Editing a nanobody against a MazG domain protein

The target is the NTP pyrophosphohydrolase MazG putative catalytic core domain-containing protein from Enhygromyxa salina.

Target sequence, possibly one domain of the protein: MKEAMNMEEQHKLTELELNSIAYHDGLDRGKLEGKLEGKLEGLAEILFTILELRELPIDAATEARIRACNNPDLLKRWAARATQASETASIFD

Starting nanobody, numbered sequentially along the chain: DVQLQASGGGSVQAGGSLRLSCVASQNLDSINFMGWYRQVPGSQRERVALIGRYVTFLAGSVEGRFTISRDNAKNSIYLQMNNLKPEDSAVYYCRAMKNRPYWGQGTQVTVSS

Co-folded model of the target and the binder:
Amino acid sequence: MKEAMNMEEQHKLTELELNSIAYHDGLDRGKLEGKLEGKLEGLAEILFTILELRELPIDAATEARIRACNNPDLLKRWAARATQASETASIFD
Amino acid sequence: DVQLQASGGGSVQAGGSLRLSCVASQNLDSINFMGWYRQVPGSQRERVALIGRYVTFLAGSVEGRFTISRDNAKNSIYLQMNNLKPEDSAVYYCRAMKNRPYWGQGTQVTVSS
């Protein structure tokens, strides 16, 4: 009885330890992915904010192109151009 | 095309309040942004406030006294104007951007000392 429970407890503890390691690894990767997604979303929203403040129109194709961008440096470059652009589409040149 | 109907202007004493309303003929979801502009005779129109999907802007001269808001269910934006001053007297225009700008008719605001 005591040794059988000890073996069951040892198996349960090992499984709990492995589940805990997998759980924390998944949380760490999820945090990194969320951080990148948040950065891209924040940069895109800043770009949209600049376009609105500059009173430039934002059509559906432009919005989709900006939201599909996975390069933070491109988003920053487009934002810099938006501060002086006379037409929305010229930010992508 | 977007049609804009502005209302709520009038005459008030300095320190008073007014609320301007602007109703759009289309759902606000289809409009990039809207705003309020004002013009004193002999001057250019100046931007007072802007409200879009991402920004809420108020000119420095009205910040802390005016508030802009939107009500999507009523296709409307509002300019709440508190602590009005004689220099706020102007014709106020509503504007909407959808591929190109659209303007409403002006509504007169007169603030007497």

All structures and binding outcomes here are computed predictions, with no experiment behind them.

What is the binding verdict on Phe33 to Thr, in the nanobody's CDR1?

Result: Unfavorable, with weaker predicted binding. Phe33 rests against target Glu52 and Glu55. Thr gives up that packing for a hydrogen bond to Glu52, and the binder shifts, bringing its Arg47, Arg95 and Met97 onto the same glutamate. These gains apparently do not repay the loss of the ring.

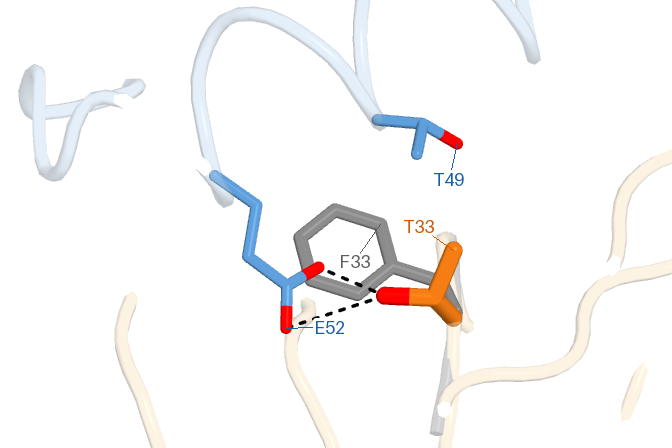
Phe33 to Thr near target Thr49 and Glu52, overlaid in the new pose, with the old side chain gray, the new one orange and target residues blue. The close-ups each come from a single predicted structure, whose polar contacts are dashed; only those that persist from model to model count as bonds in the text.

Do Leu50 to Phe in CDR2 and Asn99 to Phe in CDR3 push affinity up or down?

Result: Sharply down, by prediction. Leu50 packs against target Leu53, while Asn99 only grazes target Pro57 and Asp59. The variant has no reliable pose, and either new ring could be responsible.

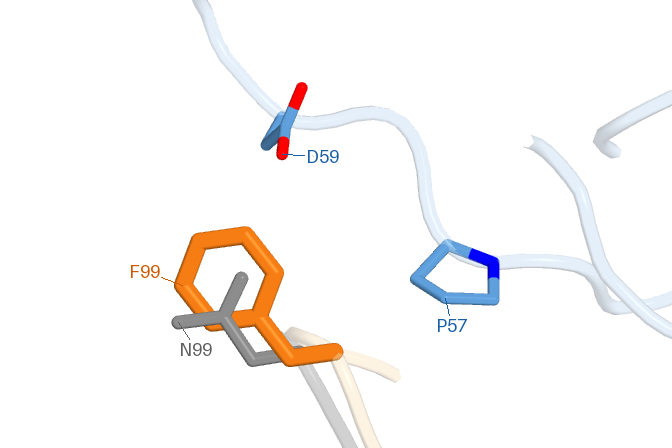
Asn99 to Phe, laid onto the parent's pose, near target Pro57 and Asp59.

Which binds more tightly, the parent or a variant with Arg53 to Ser and Phe57 to Tyr, both in CDR2?

Result: The parent is predicted to. Arg53 forms a salt bridge with target Glu63, and Phe57 leans on target Leu53. The variant cannot be placed with confidence. Serine's lack of charge is a plausible cause, though the edits are not separated.

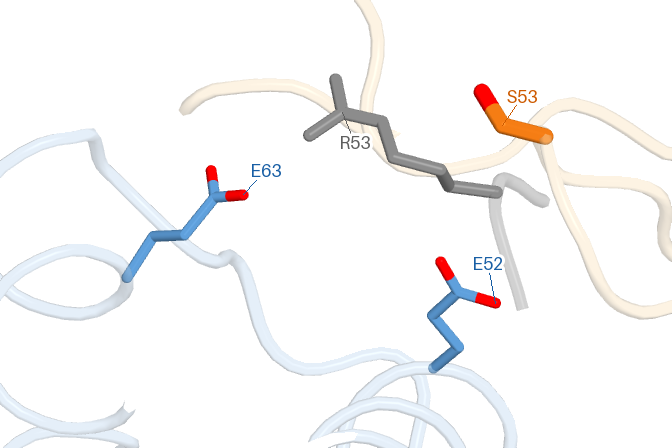
Arg53 to Ser, laid onto the parent's pose, with target Glu52 and Glu63.

Is Arg53 to His with Tyr54 to Arg, in CDR2, a gain-of-affinity pair?

Result: No, it greatly reduces predicted affinity. Tyr54 lies across target helix residues Glu45, Phe48, Thr49 and Glu52 and hydrogen bonds to target Arg67. Giving up both this ring and the salt-bridging Arg53 may be why no dependable pose emerges.

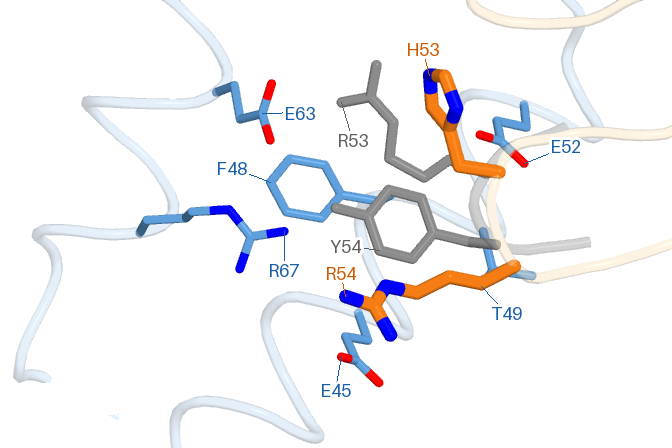
Arg53 to His and Tyr54 to Arg, laid onto the parent's pose, near target Phe48, Glu52, Glu63 and Arg67.

Is Asn32 to Asp in CDR1 with Gly52 to Gln in CDR2 an upgrade or a downgrade?

Result: A large predicted downgrade. Asn32 hydrogen bonds to the backbone of target Ile58, and Gly52 just brushes target Glu52. Aspartate cannot donate a side-chain hydrogen bond, and glutamine may crowd the helix, but the pose is too uncertain to tell which matters.

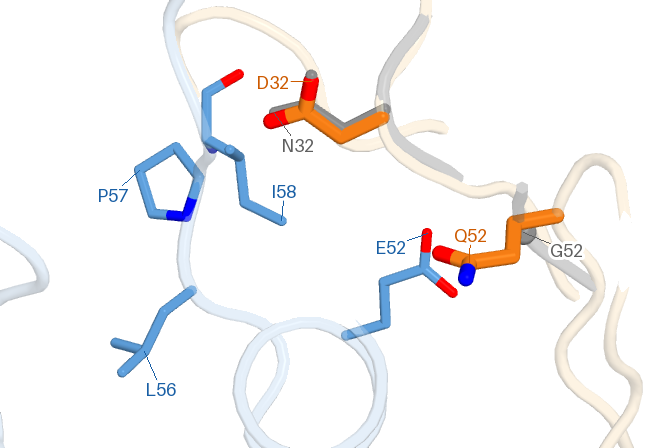
Asn32 to Asp and Gly52 to Gln, laid onto the parent's pose, near target Glu52, Pro57 and Ile58.

What is the verdict on Tyr54 to Asp alone?

Result: Unfavorable, with far weaker computed binding. No convincing pose remains. Aspartate offers little of tyrosine's packing surface and would put a negative charge near target Glu45 and Glu52, which probably repel it.

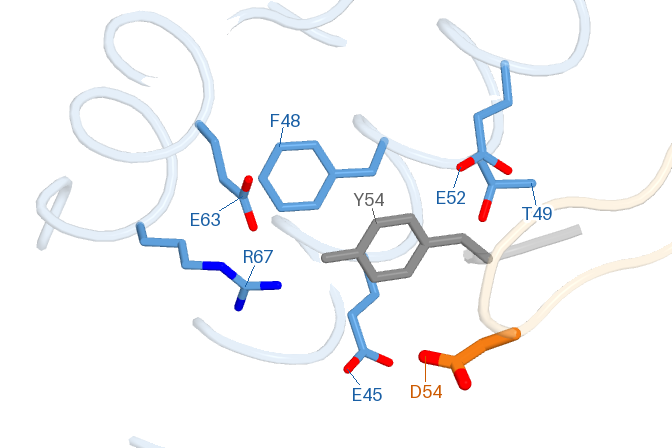
Tyr54 to Asp, laid onto the parent's pose, near target Glu45, Phe48, Glu52 and Arg67.

Would you expect Asn32 to Val in CDR1 and Val55 to Ser in CDR2 to move affinity up or down?

Result: Neither direction, the prediction suggests. Val32 still packs against target Ile58 but loses the hydrogen bond. Ser55 keeps valine's contact with target Leu53, reaches target Thr49 and adds a hydrogen bond to target Glu52. The pose shifts, and binder Phe57 leaves Leu53. Gains and losses seem to cancel, and the parent stays.

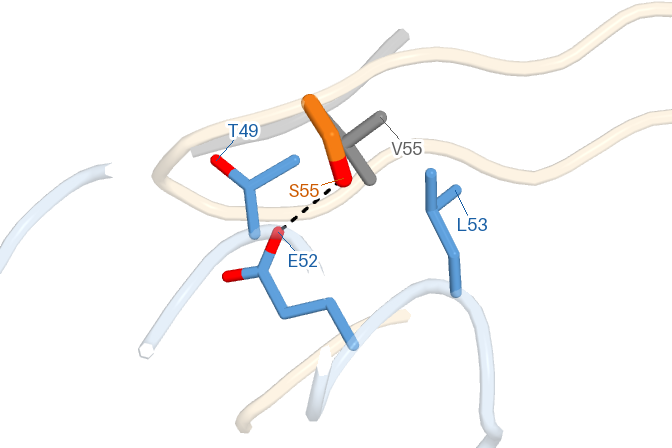
Val55 to Ser beside target Thr49, Glu52 and Leu53.

Compare the Phe33 to His variant with the parent: which binds more tightly?

Result: Neither; they are modelled as equivalent. In a shifted pose, histidine keeps the packing against target Glu55 but not Glu52, while binder Arg95 gains packing against Glu55. The smaller ring appears adequate, but it is not carried forward.

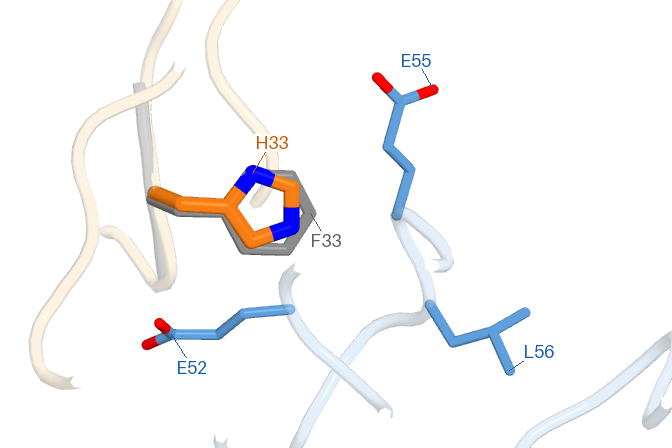
Phe33 to His beside target Glu52, Glu55 and Leu56.

Is Tyr54 to Leu a gain-of-affinity substitution?

Result: No, predicted affinity falls steeply. The variant finds no trustworthy pose. Leucine is hydrophobic, but lacks tyrosine's broad, flat face and cannot hydrogen bond to target Arg67 through its side chain. Hydrophobicity alone seems insufficient here.

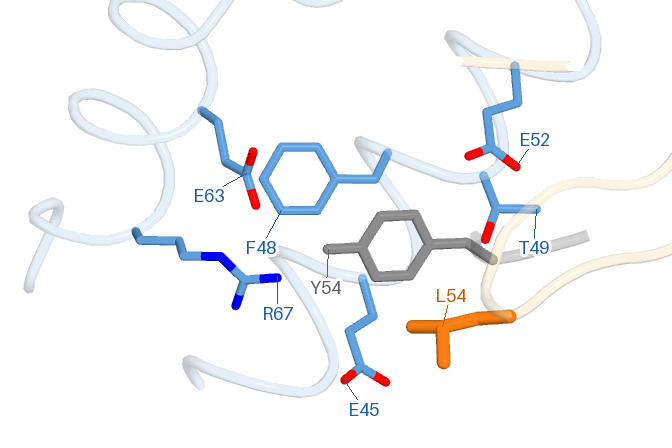
Tyr54 to Leu, laid onto the parent's pose, near target Phe48, Thr49, Glu52 and Arg67.

For binding, is Phe57 to Trp in CDR2 an upgrade or a downgrade?

Result: A predicted upgrade. Both rings lie against target Leu53, and the pose shifts. The larger indole may cover that leucine better, although the contacts alone do not explain the gain. This variant becomes the parent.

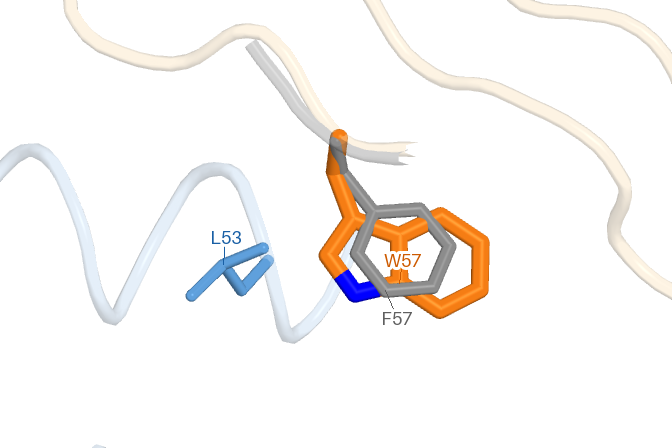
Phe57 to Trp beside target Leu53.

What is the verdict on Phe33 to Trp together with Leu50 to Tyr?

Result: Unfavorable, with much weaker binding expected. In this parent, Phe33 meets target Glu52, Glu55 and Leu56, while Leu50 skims target Glu52, Leu53 and Glu55. Enlarging both may overfill the space over this stretch, though there is no reliable pose to confirm it.

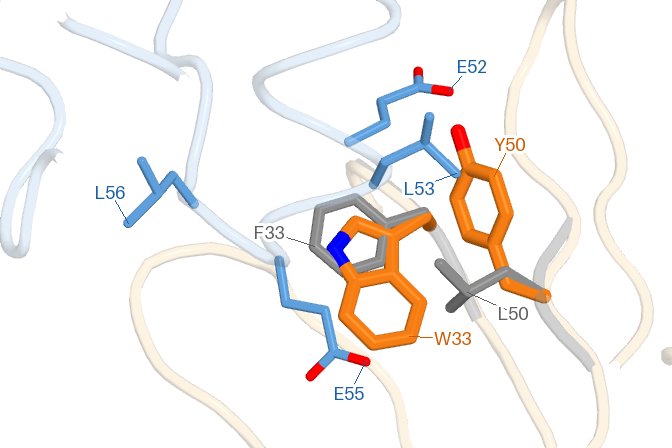
Phe33 to Trp and Leu50 to Tyr, laid onto the parent's pose, near target Glu52, Leu53 and Glu55.

Which way do Phe33 to Tyr and Val55 to Asn push affinity?

Result: Far down, as computed. Val55 nestles against target Thr49, Glu52 and Leu53, where a longer, polar amide may fit poorly. Tyrosine adds a hydroxyl to a ring already against the target. With the pose unresolved, neither edit can be singled out.

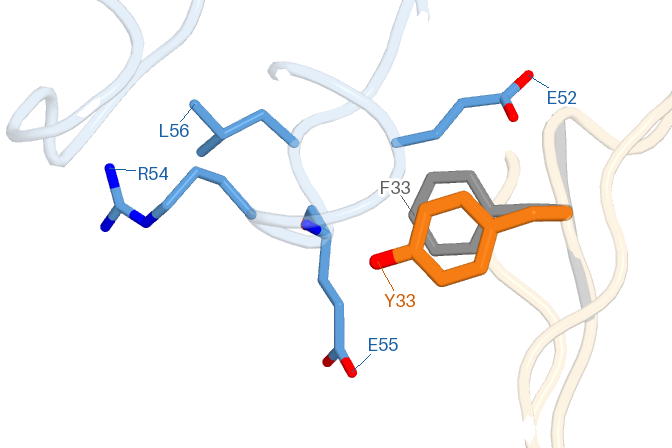
Phe33 to Tyr, laid onto the parent's pose, near target Glu52, Glu55 and Leu56.

Which holds the target more tightly, the Arg53 to Asn variant or the parent?

Result: The parent, by prediction. Arg53 has its salt bridge to target Glu63 and a backbone hydrogen bond to target Glu52. Asn53 has neither, and in a different pose its backbone bonds to target Glu45. The long, positive side chain probably helps position the loop.

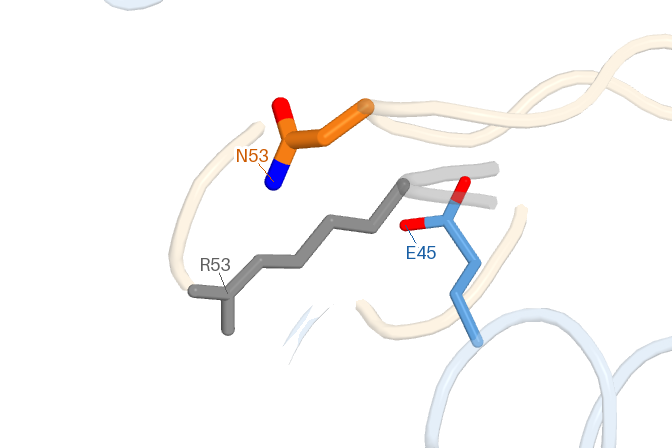
Arg53 to Asn, overlaid in the new pose, beside target Glu45.

Is Tyr54 to Trp with Leu58 to Tyr, both in CDR2, an upgrade or a downgrade?

Result: An upgrade in modelled binding. Trp54 keeps the packing against target Phe48 and Glu52 and the backbone bond to Glu52. It trades contacts with target Glu45, Thr49 and Arg67 for Ile58 and Glu63. Binder position 58 has no lasting contact before or after, so the indole is the likelier contributor, though it is not tested alone. Both edits enter the parent.

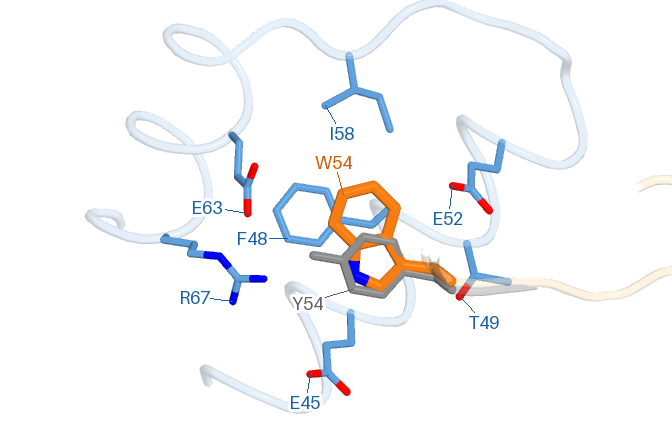
Tyr54 to Trp among target Phe48, Glu52, Ile58 and Glu63.

What is the binding verdict on Leu50 to Glu?

Result: Unfavorable, with far weaker predicted binding. Leu50 lightly touches target Glu52 and Leu53, and the variant has no credible pose. Even a light contact can constrain the chemistry: glutamate is probably unwelcome beside another acid and a hydrophobic side chain.

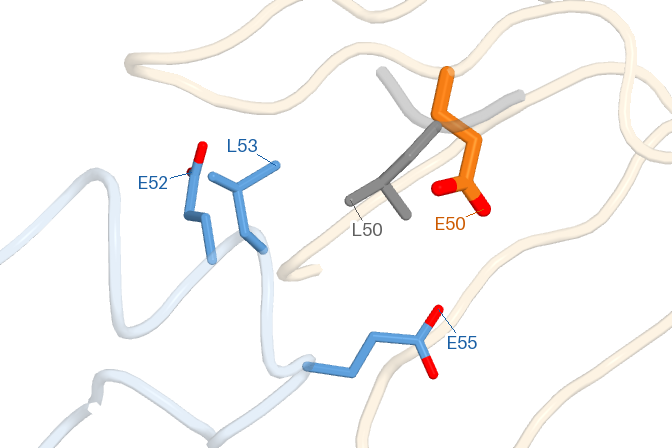
Leu50 to Glu near target Glu52, Leu53 and Glu55.

Do Trp54 to Arg and Trp57 to Phe send affinity up or down?

Result: Steeply down, in the prediction. Arg54 makes salt bridges with target Glu45 and Glu52, but loses the indole's contacts with target Ile58 and Glu63 and sits near the positive target Arg67. Phe57 scarcely reaches target Leu53, and binder Arg53 loses its salt bridge. The new charge pairs apparently cannot offset these combined losses.

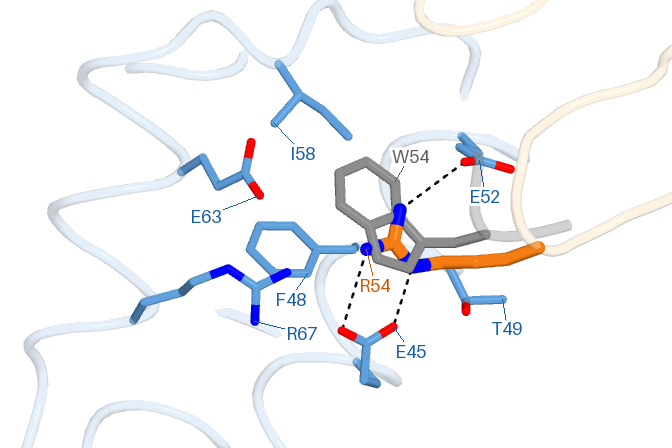
Trp54 to Arg among target Glu45, Phe48, Glu52 and Arg67.

Does Arg53 to Leu bring a gain in affinity?

Result: No, computed affinity drops greatly. No pose is well supported. Leucine would relieve the closeness of Arg53 to target Arg67, a like charge, but cannot pair with target Glu63. The attraction seems to matter more than the repulsion.

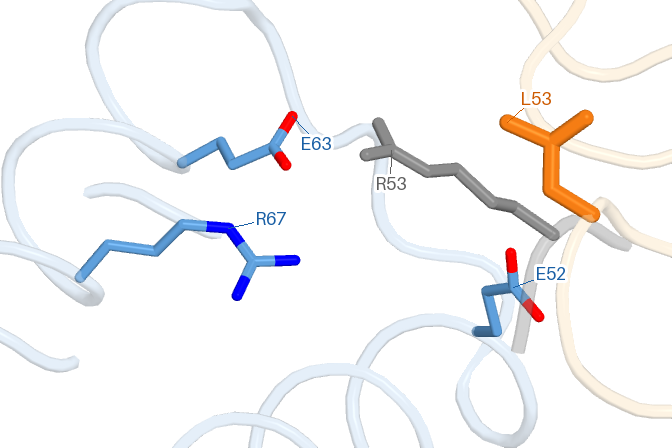
Arg53 to Leu, laid onto the parent's pose, near target Glu52, Glu63 and Arg67.

Is Phe33 to Thr with Val55 to Thr an upgrade or a downgrade?

Result: A predicted upgrade, and both edits are kept. Thr55, shaped much like valine, retains the packing against target Thr49, Glu52 and Leu53 while adding a hydrogen bond to Glu52. Thr33 touches Glu52 but leaves target Glu55, against which binder Leu50 and Met97 now pack. Phe33 to Thr hurt the starting design, so either Thr55 outweighs its cost or the changed surroundings suit it better.

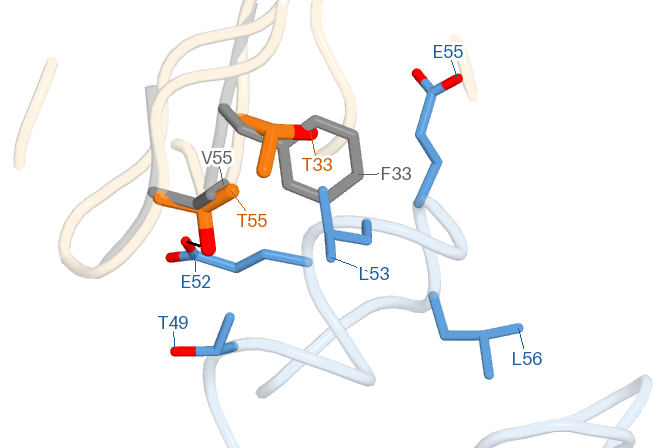
Phe33 to Thr and Val55 to Thr beside target Thr49, Glu52, Leu53 and Glu55.

What is the verdict on Asn99 to Tyr in CDR3?

Result: Unfavorable, with much weaker modelled binding. Asn99 hardly reaches target Pro57, whereas tyrosine settles against target Ala60 in a shifted pose. That contact does not explain so large a loss.

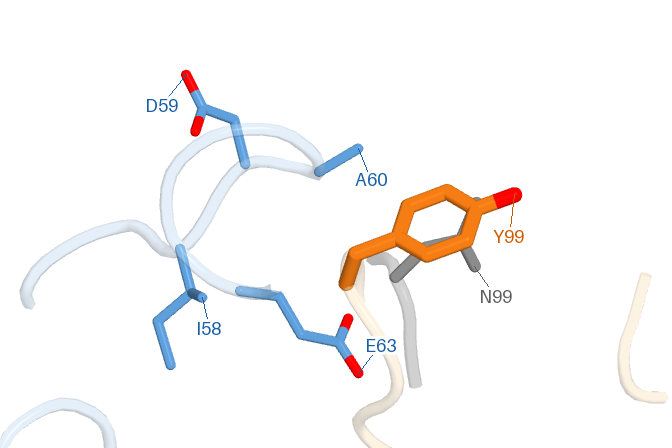
Asn99 to Tyr, overlaid in the new pose, near target Ile58, Asp59, Ala60 and Glu63.

The best design overall carries Phe33 to Thr, Tyr54 to Trp, Val55 to Thr, Phe57 to Trp and Leu58 to Tyr. Its predicted binding is far better than that of the starting nanobody, with moderate confidence in the interface.

Final sequence: DVQLQASGGGSVQAGGSLRLSCVASQNLDSINTMGWYRQVPGSQRERVALIGRWTTWYAGSVEGRFTISRDNAKNSIYLQMNNLKPEDSAVYYCRAMKNRPYWGQGTQVTVSS

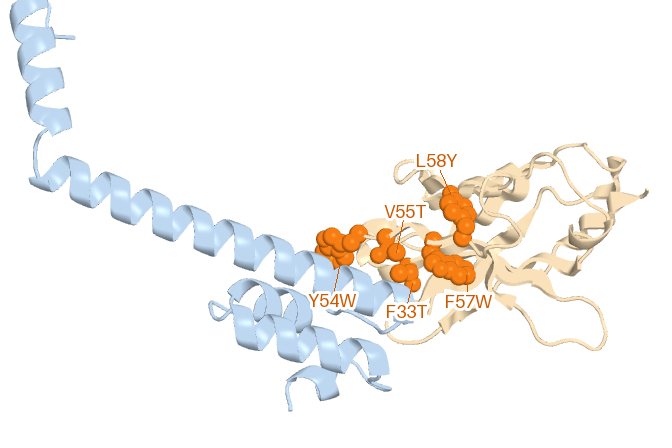
The final complex, with the target pale blue, the binder pale orange and side chains that differ from the start as orange spheres.

What, then, does this target want? The predictions favor a CDR2 that lies along the helix bearing target Glu52, with backbone hydrogen bonds to that glutamate from binder positions 53 to 55. They favor arginine at 53 to pair with target Glu63, a large aromatic at 54 against target Phe48, a compact branched residue such as threonine at 55, and tryptophan at 57 over target Leu53.

Around this core, binder Asn32 holds the backbone of target Ile58, and binder Met97 lies against target Pro57. Binder Tyr37, Arg47 and Arg95 meet target Glu55 with a hydrogen bond and salt bridges, though no variant tests them. Binder position 33 accepts phenylalanine, histidine or, depending on context, threonine.

The predictions argue against replacing Arg53, removing the ring at 54, placing an acid at 50 or 54, or putting tyrosine at 99. Rings at 50, and rings larger than phenylalanine at 33, also look risky, though they appear only alongside other edits.